# Tuning a nanobody against a bacterial sugar epimerase

The target was dTDP-4-dehydrorhamnose 3,5-epimerase, a bacterial enzyme of rhamnose biosynthesis.

Target sequence: MSKVLDQIKFIKQPIINVEGGNVFRIMKKSDFEEFNFKEAYFSSIDFNFIKGWKMQLKMSSNICVPTGNVKFTFVSEDFKKHKTFLIGEDNYGIITIPPKVWYSFKGISEKTSLILNIANSEHNVNDIKKINLDEFPLKITL

Starting nanobody: QVQLQESGGGLVQAGGSLRLSCAASGNTFSTNAMGWYRQAPGKEREFVAAILKKGLTFYADSVKGRFTISRDNAKNTVYLQMNSLKPEDTAVYYCASISDGYWGQGTQVTVSS

This is the structural model for those sequences.
Amino acid sequence: MSKVLDQIKFIKQPIINVEGGNVFRIMKKSDFEEFNFKEAYFSSIDFNFIKGWKMQLKMSSNICVPTGNVKFTFVSEDFKKHKTFLIGEDNYGIITIPPKVWYSFKGISEKTSLILNIANSEHNVNDIKKINLDEFPLKITL
Amino acid sequence: QVQLQESGGGLVQAGGSLRLSCAASGNTFSTNAMGWYRQAPGKEREFVAAILKKGLTFYADSVKGRFTISRDNAKNTVYLQMNSLKPEDTAVYYCASISDGYWGQGTQVTVSS
């Protein structure tokens, strides 16, 4: 049960420095052969805003933050354990997120942060559970 | 500070029903998320159900459709109605105040085949 959080992996990715603009590597098919891509999208979050809590019942996600920095907080389905990851320009990579974890995220950078989600399912409202921030069972400082 | 006391466990035949109760002491019961967890012999404690302060409920997949969690804030009590019981439901059932991290002592449920 609580072992789902151990499936959350952070995989550092290179930022290749070149004159005129850097290259932010994301994913190669050869490194993610078992991942069945279905949908990708950007979302954004402003400084100090917090979004959540949500749980995807079926979707696995690979997420990176090429602009800004975002604090992701994950809570096990049983509400007993949590993990926090700060990713973005100052810690660039992909965070791999399995289904059936509660998540919230907070914009840490003063500028708006940009978040890329690469998912193995299309968005489906019937596969998402939500809890308002003020109703979440655990008292976690976000 | 919360003290939790479970009751209602026992021996029941497969297909039968039991209702567990958890009485809580303390004035903040109505503001706390409450839950039921269980631990079978040789296994880790697992989530069964939760009920939030405003009544929203969540269930483990293994009990959905068979178990119902509810609360009575006037009596400071949370309940677990367990229907269509299976031998796999045999465990010690623990009440928890999720918000505060308090646990009860547990009540044994045994489902015979």
């Amino acid at each position: 049960m609580s072992k789902v959080l151990d499936q959350i992996k952070f995989i550092k990715q290179p930022i290749i420095n070149v004159e005129g603009g850097n290259v932010f590597r994301i994913m190669k098919k050869s490194d993610f052969e078992e991942f069945n891509f279905k949908e990708a999208y950007f979302s954004s979050i402003d400084f100090n805003f917090i979004k959540g809590w949500k749980m995807q019942l079926k979707m696995s996600s690979n997420i990176c933050v090429p602009t800004g920095n975002v604090k992701f907080t994950f809570v096990s389905e049983d509400f007993k354990k949590h993990k926090t990851f700060l990713i973005g320009e100052d810690n660039y990579g992909i965070i791999t997120i399995p289904p059936k974890v509660w998540y919230s995220f907070k914009g840490i950078s003063e500028k708006t942060s940009l978040i890329l989600n690469i998912a193995n399912s299309e968005h489906n409202v019937n596969d998402i559970k939500k809890i308002n921030l003020d109703e979440f069972p655990l008292k976690i400082t976000l | 500070q919360v003290q939790l006391q479970e009751s209602g466990g026992g021996l029941v035949q497969a297909g039968g029903s039991l209702r567990l109760s958890c009485a809580a002491s303390g004035n903040t019961f109505s503001t706390n998320a409450m839950g039921w967890y269980r631990q079978a012999p040789g296994k880790e404690r697992e989530f069964v159900a939760a009920i939030l302060k405003k009544g929203l409920t969540f269930y483990a997949d293994s009990v959905k459709g068979r178990f119902t969690i509810s609360r009575d804030n006037a009596k400071n009590t949370v309940y677990l109605q367990m229907n269509s019981l299976k031998p796999e439901d045999t465990a010690v059932y623990y009440c928890a105040s999720i918000s505060d991290g308090y646990w009860g002592q547990g009540t044994q449920v045994t489902v015979s085949s």

The site on the target comprised a loop from Glu77 to Lys80, Lys100 and Trp102, and a stretch of strand and loop from Lys129 to Lys139. Numbering runs sequentially along each chain and follows no antibody scheme.

All structures and binding effects here are model predictions, and experiments might show otherwise. Each round made substitutions in the parent, the best binder so far, and was judged against it.

## Round 1: Positions 50 and 58

Threonine in place of Ala50 and tryptophan in place of Phe58 on the binder sent predicted binding far down. In the parent, these CDR2 residues met a largely hydrophobic patch: Ala50 touched target Phe79, and Phe58 lay against target Trp102, Lys129 and Ile131. The variant could not be placed reliably. Added polarity or bulk may have disturbed the patch, but neither substitution was tested alone.

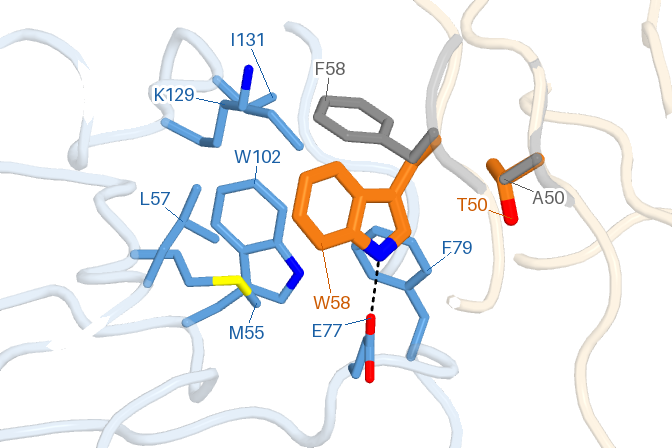
Tryptophan in place of Phe58 and threonine in place of Ala50 near target Phe79, Trp102, Lys129 and Ile131, with old side chains gray, new ones orange and target residues blue. Dashes in these pictures mark polar contacts in a single prediction; the text follows the consensus of the predictions, so the two can differ.

## Round 2: Position 52

With isoleucine in place of Leu52, the binder's predicted hold was weaker. Leucine had rested against target Ile131 and Pro137, whereas the variant's position on the target was uncertain. The two side chains are isomers, so shape probably mattered more than hydrophobicity.

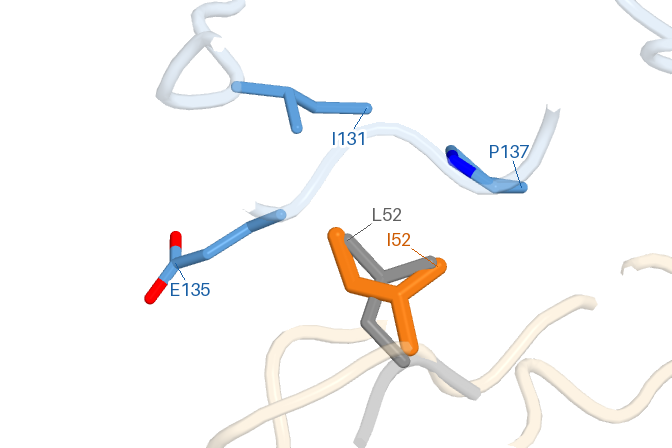
Isoleucine in place of Leu52 near target Ile131, Glu135 and Pro137.

## Round 3: Position 100

What tryptophan in place of the binder's Asp100 did to computed binding was reduce it. This CDR3 aspartate had only grazed target Lys139, and the tryptophan found no lasting contact. The substitution may have given up a loose charge attraction without burying the new ring.

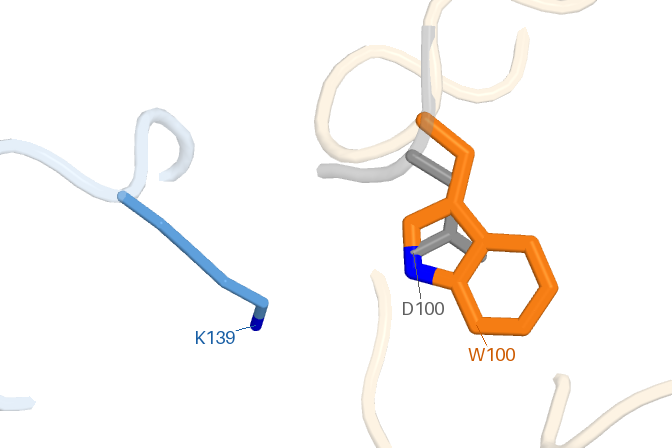
Tryptophan in place of Asp100 near target Lys139.

## Round 4: Positions 50 and 99

With serine in place of Ala50 and methionine in place of Ser99, the modelled grip was far looser than before. Ala50 had touched target Phe79, and Ser99 had hydrogen-bonded to the backbone of target Pro137. Methionine lacks that hydroxyl, while serine put one beside an aromatic ring. Either could have contributed, but no dependable pose emerged to tell them apart.

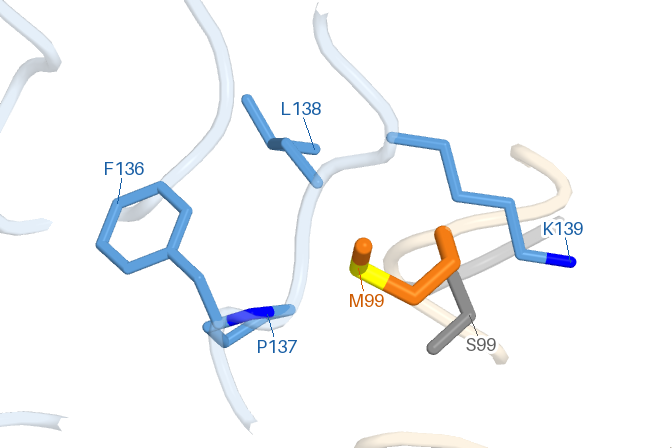
Methionine in place of Ser99 near target Phe136 to Lys139, with the variant laid onto the parent's pose.

## Round 5: Position 58

Leucine in place of the binder's Phe58 left predicted binding about flat. It kept the contacts with target Trp102 and Ile131 and exchanged Lys129 for Phe79, suggesting that the patch did not require an aromatic partner. Elsewhere, binder Lys53 stopped leaning on target Glu135, and binder Arg45 neared the like-charged target Lys80. The parent was retained.

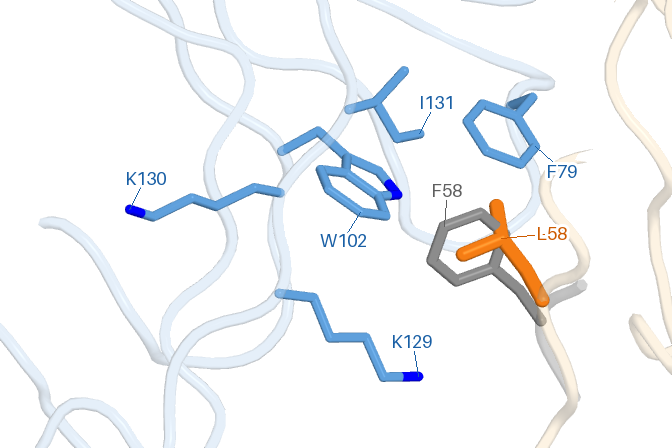
Leucine in place of Phe58 near target Phe79, Trp102, Lys129 and Ile131.

## Round 6: Positions 56 and 59

With isoleucine in place of Leu56 and phenylalanine in place of Tyr59, the binder's expected hold was weaker. Leu56 had only brushed target Lys130 and Ile131, and Tyr59 had scarcely reached target Glu77. The variant's pose was uncertain, and such faint contacts did not explain the loss.

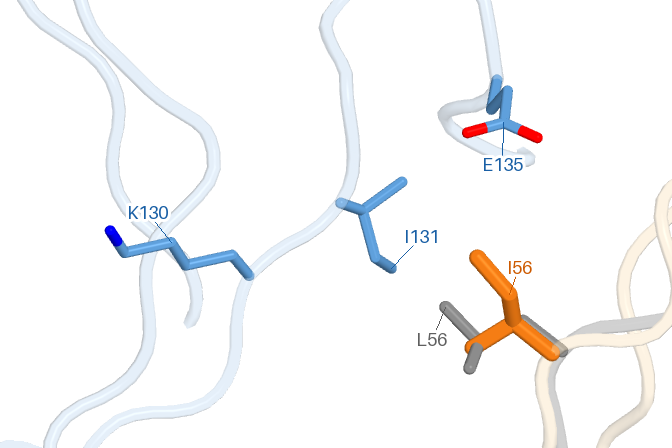
Isoleucine in place of Leu56 near target Lys130, Ile131 and Glu135.

## Round 7: Positions 52, 53 and 56

Together, valine in place of Leu52, proline in place of Lys53 and glutamine in place of Leu56 improved predicted binding. Val52 kept target Pro137 but lost Ile131. Pro53 gave up lysine's hydrogen bond to the backbone of target Asp134 and only grazed Glu135. Gln56, however, turned a faint contact into a hydrogen bond to the backbone of target Lys130.

Elsewhere, binder Phe47 reached target Phe79, and the backbones of binder Lys54 and Ser99 bonded to target Glu135 and Pro137, respectively. Proline restricts a backbone, so a reshaped CDR2 may have seated the binder better, though no single substitution could be credited. All three entered the new parent.

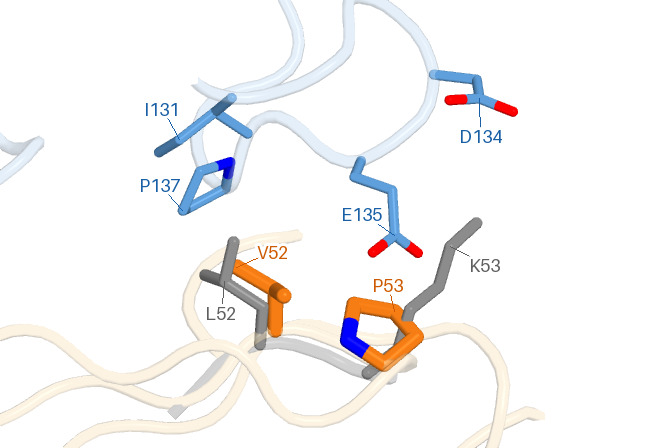
Valine in place of Leu52 and proline in place of Lys53 near target Ile131, Asp134, Glu135 and Pro137.

## Round 8: Positions 50 and 58

With glycine in place of Ala50 and leucine in place of Phe58, the computed grip was about as tight as before. Gly50 lost touch with target Phe79, while Leu58 reached that ring along with target Trp102 and Ile131, letting go of Lys129. One contact may have compensated for the other. Neither substitution was carried forward.

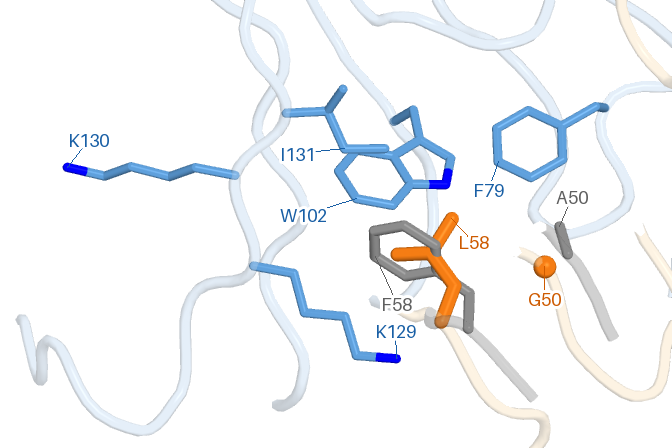
Leucine in place of Phe58 and glycine in place of Ala50 near target Phe79, Trp102 and Ile131.

## Round 9: Positions 54 and 99

Arginine in place of Lys54 and glycine in place of Ser99 on the binder brought predicted binding up. Arg54 kept lysine's contacts with target Glu135 and added salt bridges to both Asp134 and Glu135; its broad guanidinium group can span neighboring carboxylates. Gly99 retained the backbone-to-backbone bond with target Pro137 but lost serine's other bond there and its contact with Lys139. Binder Val52 also left Pro137. The salt bridges were a plausible, though unisolated, source of the gain, and both substitutions joined the parent.

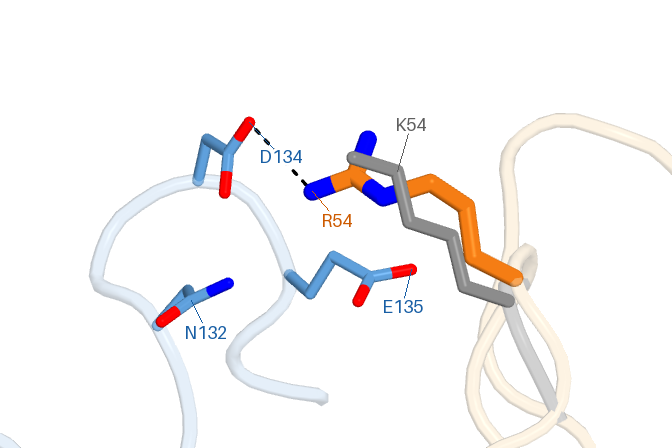
Arginine in place of Lys54 near target Asn132, Asp134 and Glu135.

## Round 10: Position 98

With leucine in place of Ile98, the binder's modelled hold was weaker. Isoleucine had reached from CDR3 to both target Phe79 and Pro137, whereas leucine touched only Pro137. Binder Phe58 picked up Phe79, evidently without making up the difference. Isoleucine's branch near the backbone may have fitted this space better.

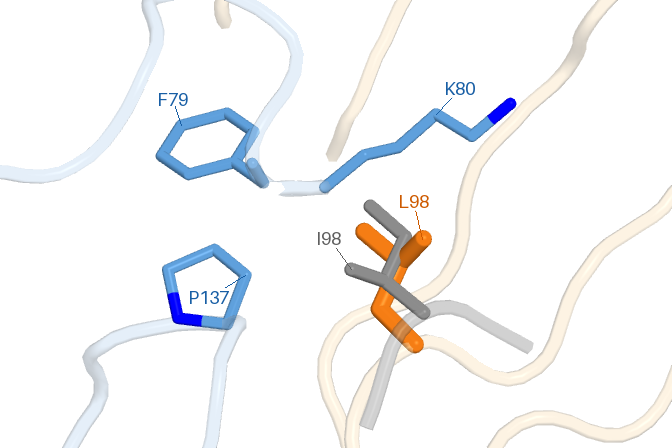
Leucine in place of Ile98 near target Phe79, Lys80 and Pro137.

## Round 11: Positions 32, 54 and 59

The combination of aspartate in place of Asn32, lysine in place of Arg54 and glutamine in place of Tyr59 reduced expected binding. Lys54 still touched target Glu135 but formed neither salt bridge. In CDR1, Asp32 remained marginal, brushing target Pro137 as well as Lys139, and Gln59 lost tyrosine's faint contact with target Lys129. Binder Lys64 moved away from that like charge. The missing bridges seemed the likeliest cause, although the other substitutions may have contributed.

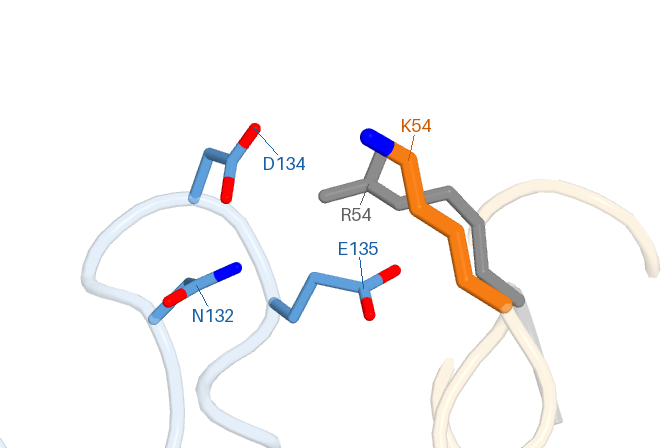
Lysine in place of Arg54 near target Asn132, Asp134 and Glu135.

## Round 12: Position 50

With valine in place of the binder's Ala50, the predicted grip was tighter than before. Both residues lay against target Phe79, so valine's two extra carbons probably filled out an existing hydrophobic contact. The similarly shaped threonine of round 1 had carried a hydroxyl and come with a second substitution, which might explain the contrast. Val50 was carried forward.

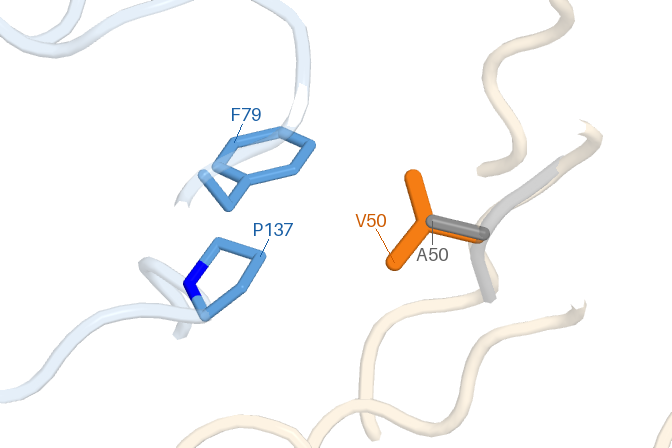
Valine in place of Ala50 near target Phe79 and Pro137.

## Round 13: Positions 52 and 54

Leucine in place of Val52 and tyrosine in place of Arg54 on the binder drove computed binding far down. Leu52 traded valine's contact with target Glu135 for Ile131 and Pro137. The uncharged Tyr54 still leaned on Glu135 but lost both salt bridges and the backbone hydrogen bond.

The changes spread: binder Phe47 left target Phe79, Pro53 left Glu135, and Gly99 lost its bond to Pro137, while binder Glu44 met target Met1. Removing the charge, restoring the larger leucine, or both may have unseated the binder.

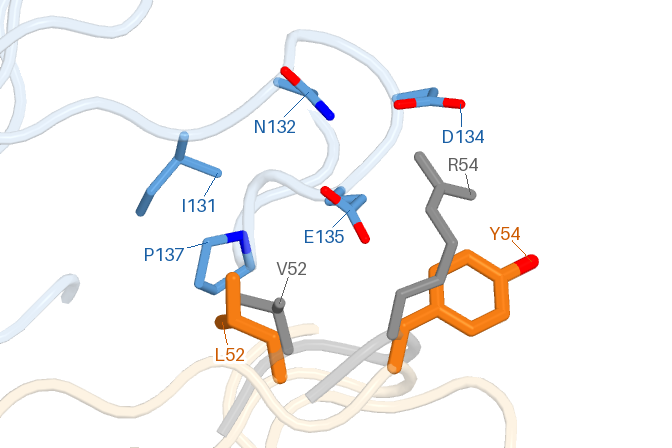
Leucine in place of Val52 and tyrosine in place of Arg54 near target Ile131, Asp134, Glu135 and Pro137.

## Round 14: Position 98

With serine in place of Ile98, the binder's predicted hold was weaker. In this parent, isoleucine rested on target Pro137; the small, polar serine touched target Lys139 instead. Binder Val50 gained a contact with Pro137, but that apparently could not replace isoleucine's hydrophobic cover.

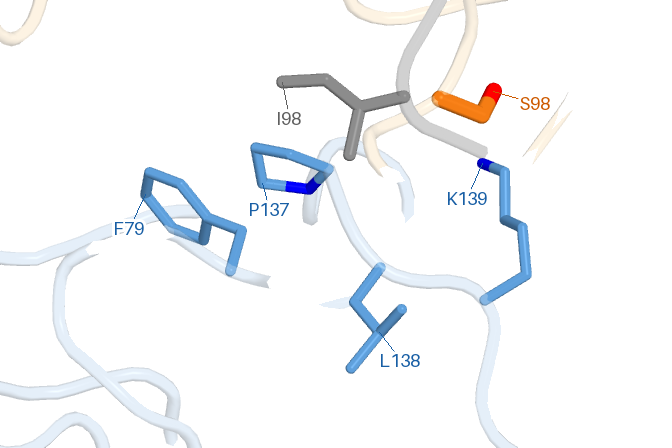
Serine in place of Ile98 near target Phe79, Pro137 and Lys139.

## Round 15: Positions 53, 54 and 58

Serine in place of Pro53, leucine in place of Arg54 and leucine in place of Phe58 together reduced modelled binding. The binder adopted a different pose. Ser53 and Leu54 made no stable contact, abandoning target Asp134 and Glu135, while Leu58 moved from target Trp102, Lys129 and Ile131 to Pro137 and Leu138. Since Leu58 had been tolerated earlier, the substitutions at 53 and 54 were the likelier cause. The parent stayed.

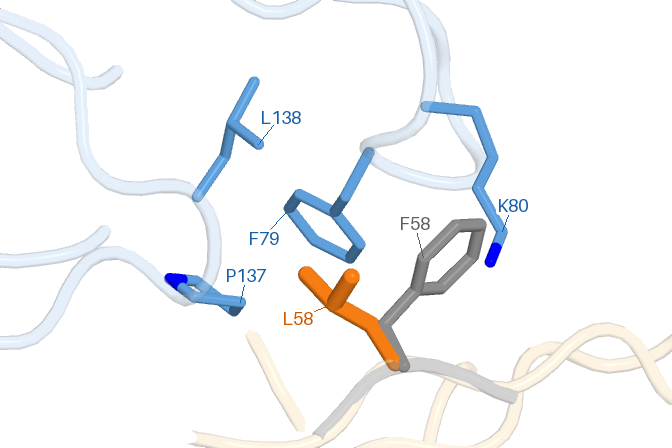
Leucine in place of Phe58 near target Phe79, Pro137 and Leu138, with the parent laid onto the variant's pose.

## The resulting design

The best design came from round 12 and carried Val50, Val52, Pro53, Arg54, Gln56 and Gly99. It was predicted to bind far better than the starting nanobody, with a confidently modelled interface.

Final nanobody: QVQLQESGGGLVQAGGSLRLSCAASGNTFSTNAMGWYRQAPGKEREFVAVIVPRGQTFYADSVKGRFTISRDNAKNTVYLQMNSLKPEDTAVYYCASIGDGYWGQGTQVTVSS

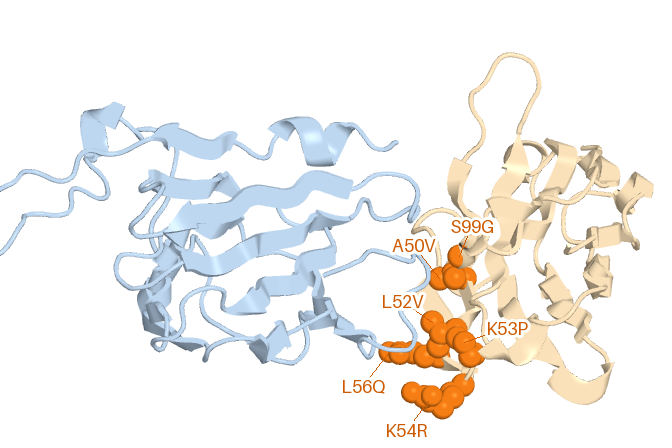
The whole final complex, with the target pale blue, the binder pale orange and side chains that differ from the start as orange spheres.

## What this target wants from a binder

The predictions favored closely fitting hydrophobic side chains: valine at binder position 50 against target Phe79, isoleucine at 98 against Pro137, and phenylalanine at 58 against Trp102 and Ile131, where leucine did about as well.

At target Asp134 and Glu135, they favored arginine at binder position 54, beside Val52 and Pro53. Binder Gln56 and Gly99 bonded to the target backbone at Lys130 and Pro137. These preferences all came from combined substitutions and were therefore less certain individually.

Unchanged binder residues completed the modelled interface: Asn32 and Ala33 met target Lys139 and Pro137, framework Tyr37, Phe47 and Trp103 met target Asp78 to Lys80, and Asp61 formed a salt bridge with target Lys100.

The predictions disfavored isoleucine at binder position 52, leucine or serine at 98, and tryptophan at 100. With the caution that other substitutions accompanied them, they also argued against a hydroxyl at 50, tryptophan at 58, methionine at 99, and giving up arginine at 54.